# Substitutions in a minibinder against an Alkaliphilus Se/S carrier-like protein

A proline at the end of a β-strand lies between helices and loops at the binding site of this target, the putative Se/S carrier protein-like domain-containing protein from Alkaliphilus. The binder is a three-helix miniprotein of 68 residues. All structures and binding outcomes here are computed predictions, with none measured in an assay.

Target sequence: MENSKIYVIVFDSTHSAIAAEKCLKDKKIPNEIIPTPREITASCGLSIRFNIDSLKIIKEALQNGNISINGIYELKKQGNEKLVDKLI

Starting binder: SEEEFEEFIKEAAEKYGPEVREVVEATGGDKEKAVDLFVRAIRNADDEDDRNWAIAALYLILKYFEQQ

Every substitution is in the binder. Each variant is built on and compared with the current lead, initially the starting design.

## 1. E19H/L37F/F38A/W53F

Binder Glu19 hydrogen-bonds to the backbone of target Gly45. Binder Leu37 rests against target Ile18 and Leu46, Phe38 shares Leu46, and Trp53 has no stable partner. The predicted binding outlook is strongly negative. No reliable complex emerges, perhaps because a polar anchor and a hydrophobic patch are disturbed together.

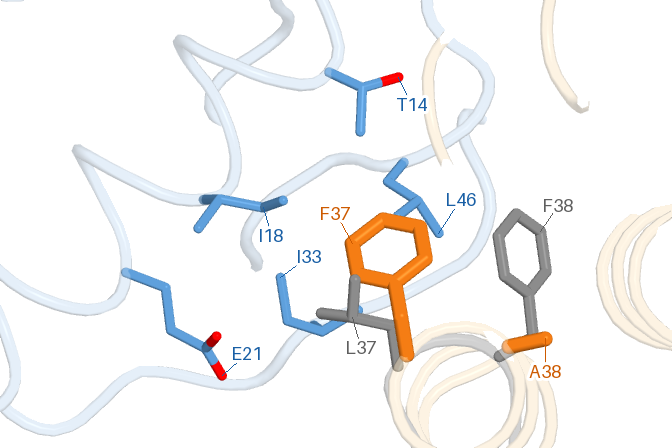
L37F and F38A overlaid on the earlier pose near target Ile18 and Leu46, with old side chains gray, new ones orange and target residues blue. These views use one predicted model apiece and draw its polar contacts as dashes; the discussion ignores those that don't recur across predictions.

## 2. E19Q/E22L/F38A/A41N

Binder Glu19 and Phe38 change again, along with Glu22, which hydrogen-bonds to target Thr14, and Ala41, which lies against target Ile34 and Pro35. These substitutions are predicted to make binding far worse. The pose is uncertain, but leucine cannot reproduce the glutamate's hydrogen bonds, and asparagine may suit a nonpolar contact poorly.

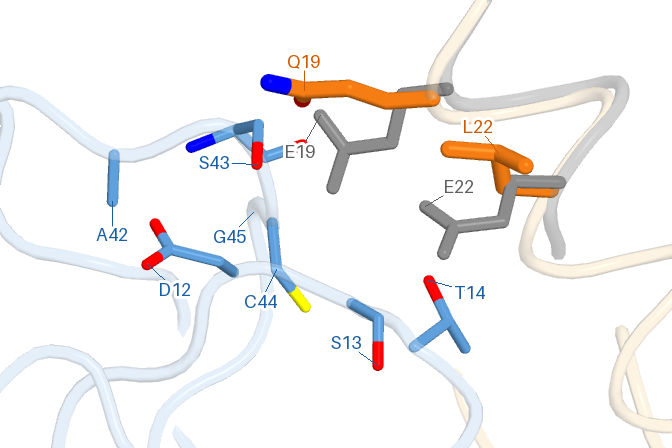
E22L and E19Q overlaid on the earlier pose near target Thr14 and Gly45.

## 3. E25D/F38Y/D50S/Y59V

Binder Glu25 grazes target His15, Phe38 meets target Leu46, and Tyr59 has no stable partner. Binder Asp50 touches target Pro35 and Pro37 and bonds to the Arg38 backbone, but sits near negatively charged Glu39. After these substitutions, the model expects a gain in affinity, and the variant becomes the current lead.

Binder Asp25 now hydrogen-bonds to target His15, Tyr38 keeps Leu46, and Ser50 keeps only Pro35. The new bond and the removal of a charge near target Glu39 may both help, although binder Asp47 now approaches that glutamate and Asp49 loses its salt bridge to target Arg38.

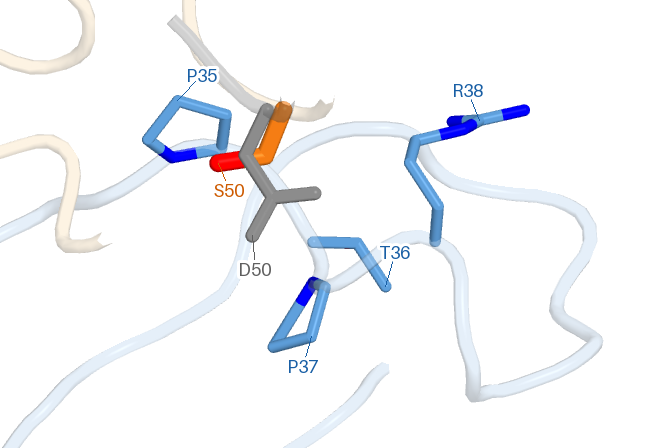
D50S beside target Pro35, Pro37 and Arg38.

## 4. V23A/D46L/W53Y

In the current lead, binder Val23 touches target Thr14, Trp53 touches target Arg38, and Asp46 meets target Ile6 while forming a salt bridge with Arg49. Next to the lead, this variant is predicted to bind about equally well and is not kept. Binder Ala23 makes only slight contact, Tyr53 meets target Gly45, and Leu46 touches target Ile6 and Ile34. Nonpolar contact may compensate for the lost salt bridge.

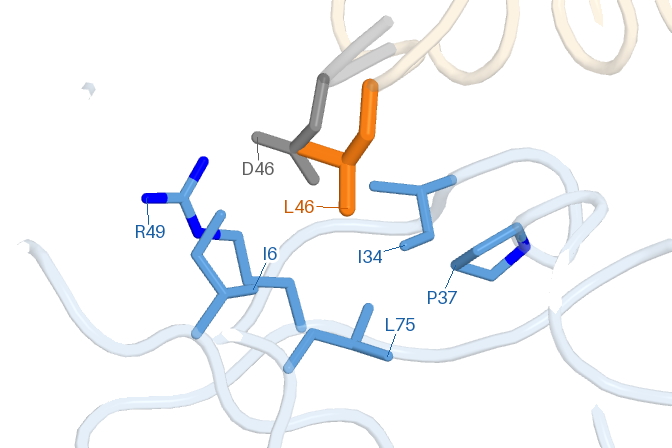
D46L beside target Ile6, Ile34 and Arg49.

## 5. T27L/Y38D/R40A/D47I

Binder Thr27 brushes target Ile18, Tyr38 covers target Leu46, Arg40 forms a salt bridge with target Glu21, and Asp47 lies near target Glu39. Given these substitutions, the model expects greatly diminished binding and finds no dependable pose. Losing the bridge and placing a charge beside a leucine probably outweigh any relief of repulsion.

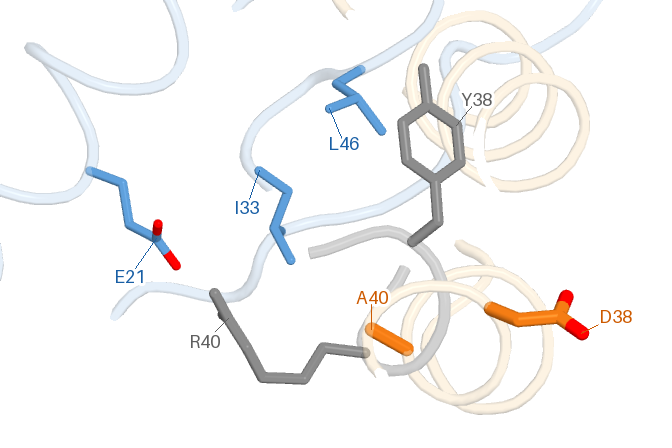
R40A and Y38D overlaid on the earlier pose near target Glu21 and Leu46.

## 6. E19N/Y38I/R40Q/W53R

Binder Glu19, Tyr38, Arg40 and Trp53 contact target Gly45, Leu46, Glu21 and Arg38, respectively. The predicted outcome is a large loss, with the binder's placement unresolved. Glutamine cannot form a salt bridge, and an arginine at binder position 53 might repel target Arg38.

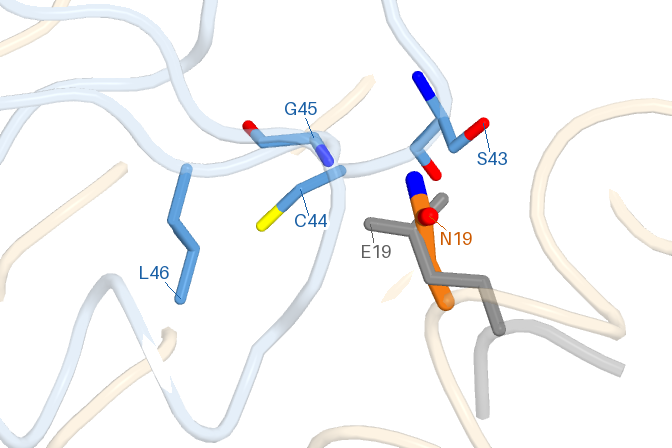
E19N overlaid on the earlier pose near target Cys44 and Gly45.

## 7. E22D/D46L/L62K

Binder Glu22 bonds to target Thr14 and touches Ser13, Asp46 pairs with target Arg49, and Leu62 has no stable partner. The predicted binding outlook is negative. The shorter binder Asp22 keeps its bonds to target Thr14 but loses Ser13, while binder Leu46 trades the salt bridge for nonpolar contact. Binder Asn44 also loses its backbone bond to target Arg49. Since D46L appears in the neutral variant 4, the other substitutions may contribute, but the contacts do not settle this.

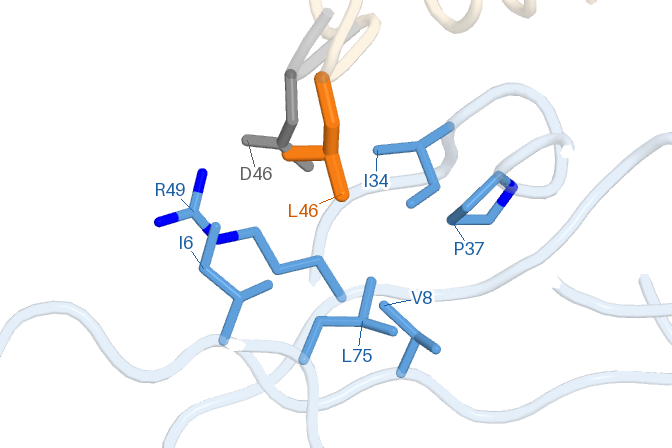
D46L among target Ile6, Ile34 and Arg49.

## 8. D25E/Y38F/A41I/W53F

Binder Asp25 bonds to target His15, Tyr38 meets Leu46, Ala41 fits against Ile33, Ile34 and Pro35, and Trp53 touches Arg38. These substitutions are predicted to make binding much worse. Binder Glu25 loses the bond, Phe38 loses its contact, and Phe53 shifts to target Pro35. Binder Glu19 also releases target Gly45. Since the starting design accommodates both Glu25 and Phe38, the bulkier Ile41 is a plausible cause of this displacement.

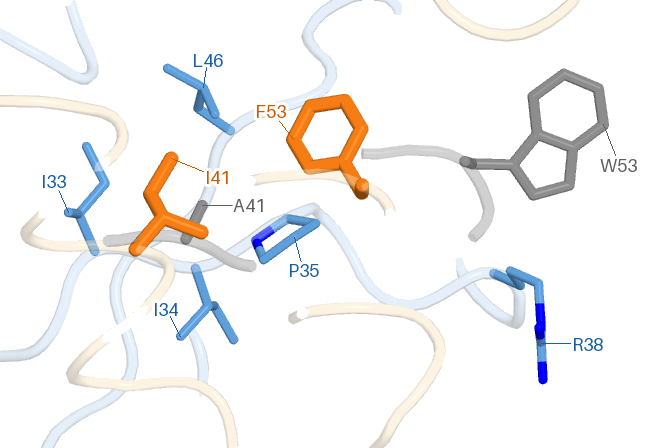
A41I and W53F near target Ile33, Pro35 and Arg38.

## 9. R40L/D49L/A54E

Binder Arg40 pairs with target Glu21, Asp49 skims target Arg38, and Ala54 rests against target Pro35. After these substitutions, the binder is expected to lose much of its affinity. No trustworthy pose is available, though removing the salt bridge and bringing a carboxylate to the proline ring both seem unfavorable.

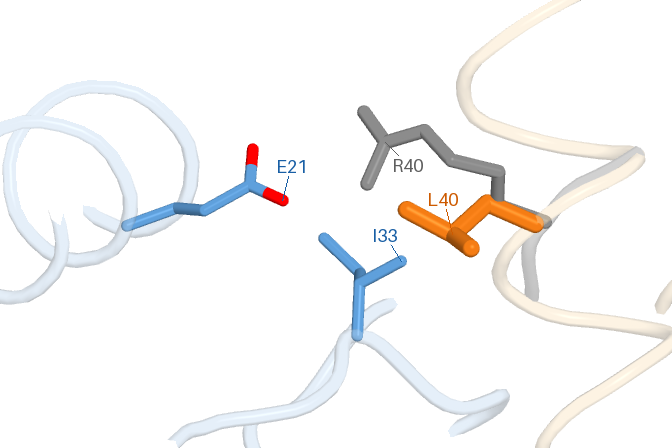
R40L overlaid on the earlier pose near target Glu21 and Ile33.

## 10. Y38I/R40E/A41S/R51Y

Binder Tyr38 meets target Leu46, Arg40 pairs with target Glu21, and Ala41 and, marginally, Arg51 touch target Pro35. Next to the current lead, the variant is predicted to bind far worse. Its pose is unsettled, and charge reversal opposite target Glu21 is one likely contributor.

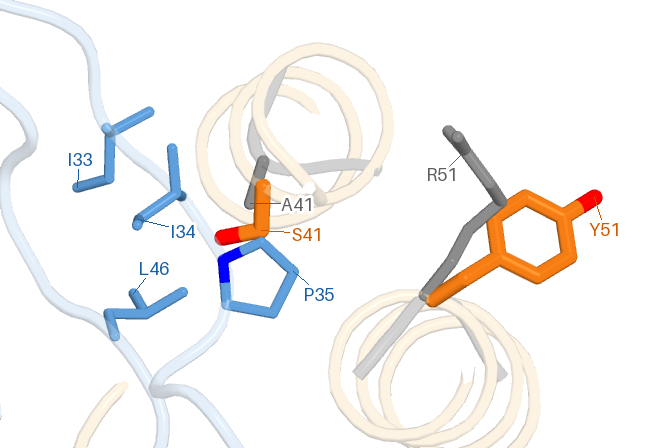
A41S and R51Y overlaid on the earlier pose near target Ile34 and Pro35.

## 11. E19N/V23S/Y38I

Binder Glu19 bonds to target Gly45, Val23 touches Thr14, and Tyr38 covers Leu46. Given these substitutions, the model expects sharply diminished binding. Binder Ser23 gains a hydrogen bond to target Thr14 and Ile38 still reaches Leu46, but Asn19 only grazes target Ser43. The lost backbone bond is the clearest suspect.

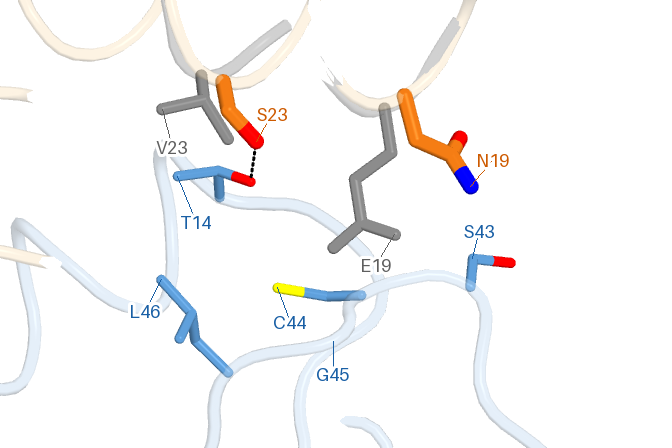
E19N and V23S near target Thr14, Ser43 and Gly45.

## 12. P18D/W53Y/A57M

Binder Trp53 lies against target Arg38, while Pro18 and Ala57 have no stable partners. The predicted outcome is a gain, and this variant becomes the current lead.

Binder Tyr53 spans target Pro35, Arg38 and Gly45, suggesting that the smaller ring fits well here. However, W53Y also appears in the neutral variant 4. Binder Asp18 and Met57 make no lasting target contact but could act through the fold, so the credit cannot be assigned.

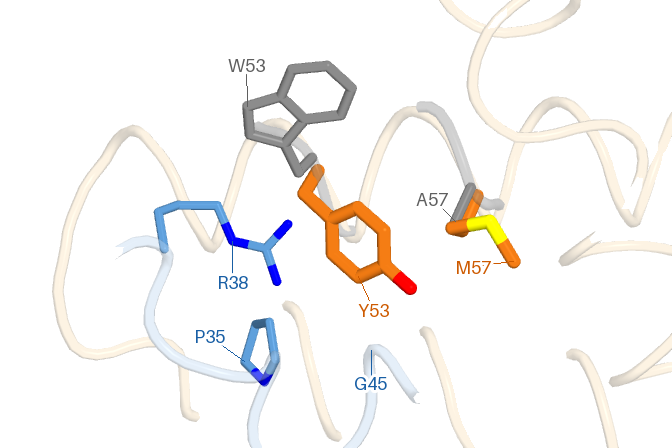
W53Y and A57M with target Pro35, Arg38 and Gly45.

## 13. S1G/E11R/D46L

Binder Ser1 and Glu11 have no stable partners, while Asp46 touches target Ile6 and pairs with Arg49. The predicted binding outlook is neutral, and the lead is unchanged. Binder Leu46 again meets target Ile6 and Ile34, and binder Asn44 loses its bond to target Arg49. The polar and nonpolar arrangements appear roughly equivalent.

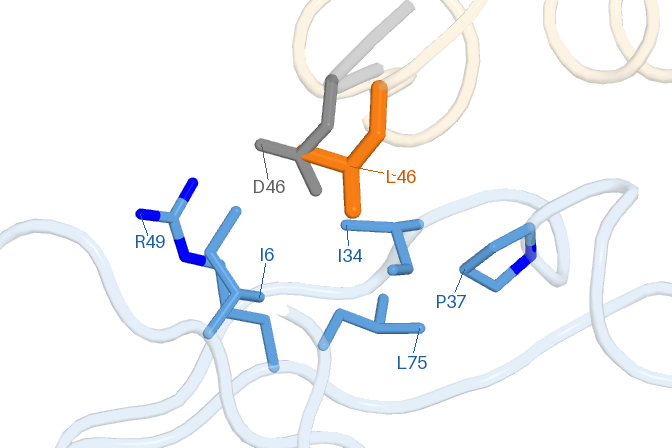
D46L next to target Ile6, Ile34 and Arg49.

## 14. E19G/E22Y/L37I

Binder Glu19 and Glu22 bond to target Gly45 and Thr14, and Leu37 meets target Ile18 and Leu46. These substitutions are predicted to make binding far worse. The complex cannot be placed with confidence, plausibly because helix 1 gives up both anchoring carboxylates.

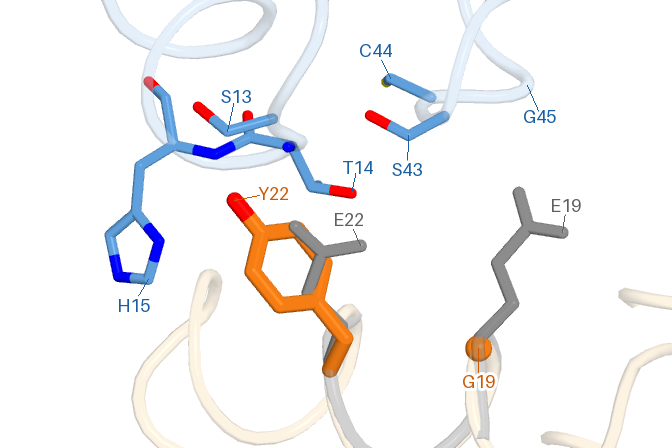
E22Y and E19G overlaid on the earlier pose near target Thr14 and Gly45.

## 15. D25Q/A26Y/A45L/D49Y

Binder Asp25 now only brushes target His15, Ala26 fits against Thr14 and His15, Ala45 touches Pro35, and Asp49 grazes Arg38. After these substitutions, a large loss in affinity is expected. Binder Tyr26, Leu45 and Tyr49 all reach the target, but Gln25 does not, and binder Asp46 loses target Ile6 and Arg49. Added bulk in place of the alanines may unseat the binder.

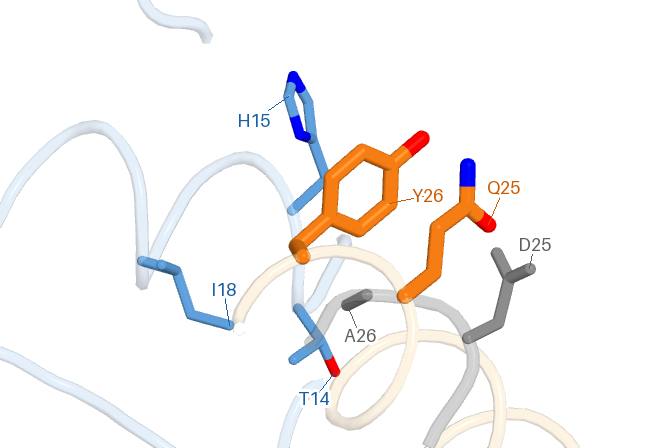
A26Y and D25Q near target Thr14, His15 and Ile18.

## 16. E19I/A41I/S50A

Binder Glu19 bonds to target Gly45, Ala41 meets Ile34 and Pro35, and Ser50 touches Pro35. Next to the current lead, the variant is predicted to bind much worse. Binder Ile19 finds no partner, while Ala50 keeps its contact and Ile41 adds target Ile33. Elsewhere, binder Leu37 leaves target Leu46 and Ala45 leaves Pro35, suggesting that a lost anchor and crowding shift the interface.

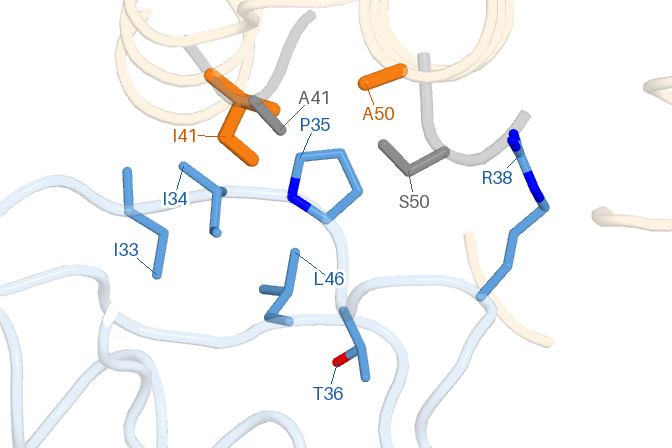
A41I and S50A near target Ile33, Ile34 and Pro35.

## What the target wants from a binder

Variant 12 is the best design overall, with a confidently modelled interface and better predicted binding than the start. It carries P18D/E25D/F38Y/D50S/W53Y/A57M/Y59V.

Final binder: SEEEFEEFIKEAAEKYGDEVREVVDATGGDKEKAVDLYVRAIRNADDEDSRNYAIAMLVLILKYFEQQ

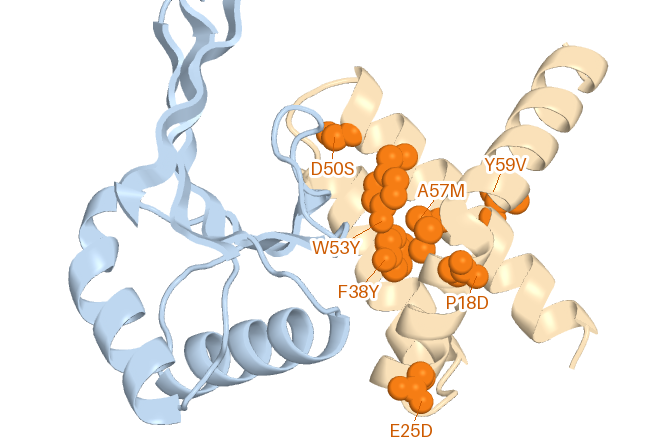
The final complex, with the target pale blue, the binder pale orange and side chains that differ from the start as orange spheres.

Because substitutions always come in groups, preferences at single positions remain inferences. The predictions favor binder Glu19 and Glu22 for hydrogen bonds to target Gly45 and Thr14, and binder Arg40 opposite target Glu21. Every variant replacing one of these is predicted to bind worse. Binder Asn44 adds bonds to target Ile33 and Arg49.

The nonpolar surface at target Ile18 and Leu46 appears best served by binder Leu37 and an aromatic residue at 38. Around target Pro35, the predictions favor alanine at binder positions 41, 45 and 54, with Ser50 and Tyr53 alongside. Binder Ala26 similarly suits target Thr14 and His15, while position 46 can accommodate aspartate or leucine.

The predictions argue against removing the polar anchors, placing charge on the nonpolar surfaces, or enlarging the closely fitted alanines.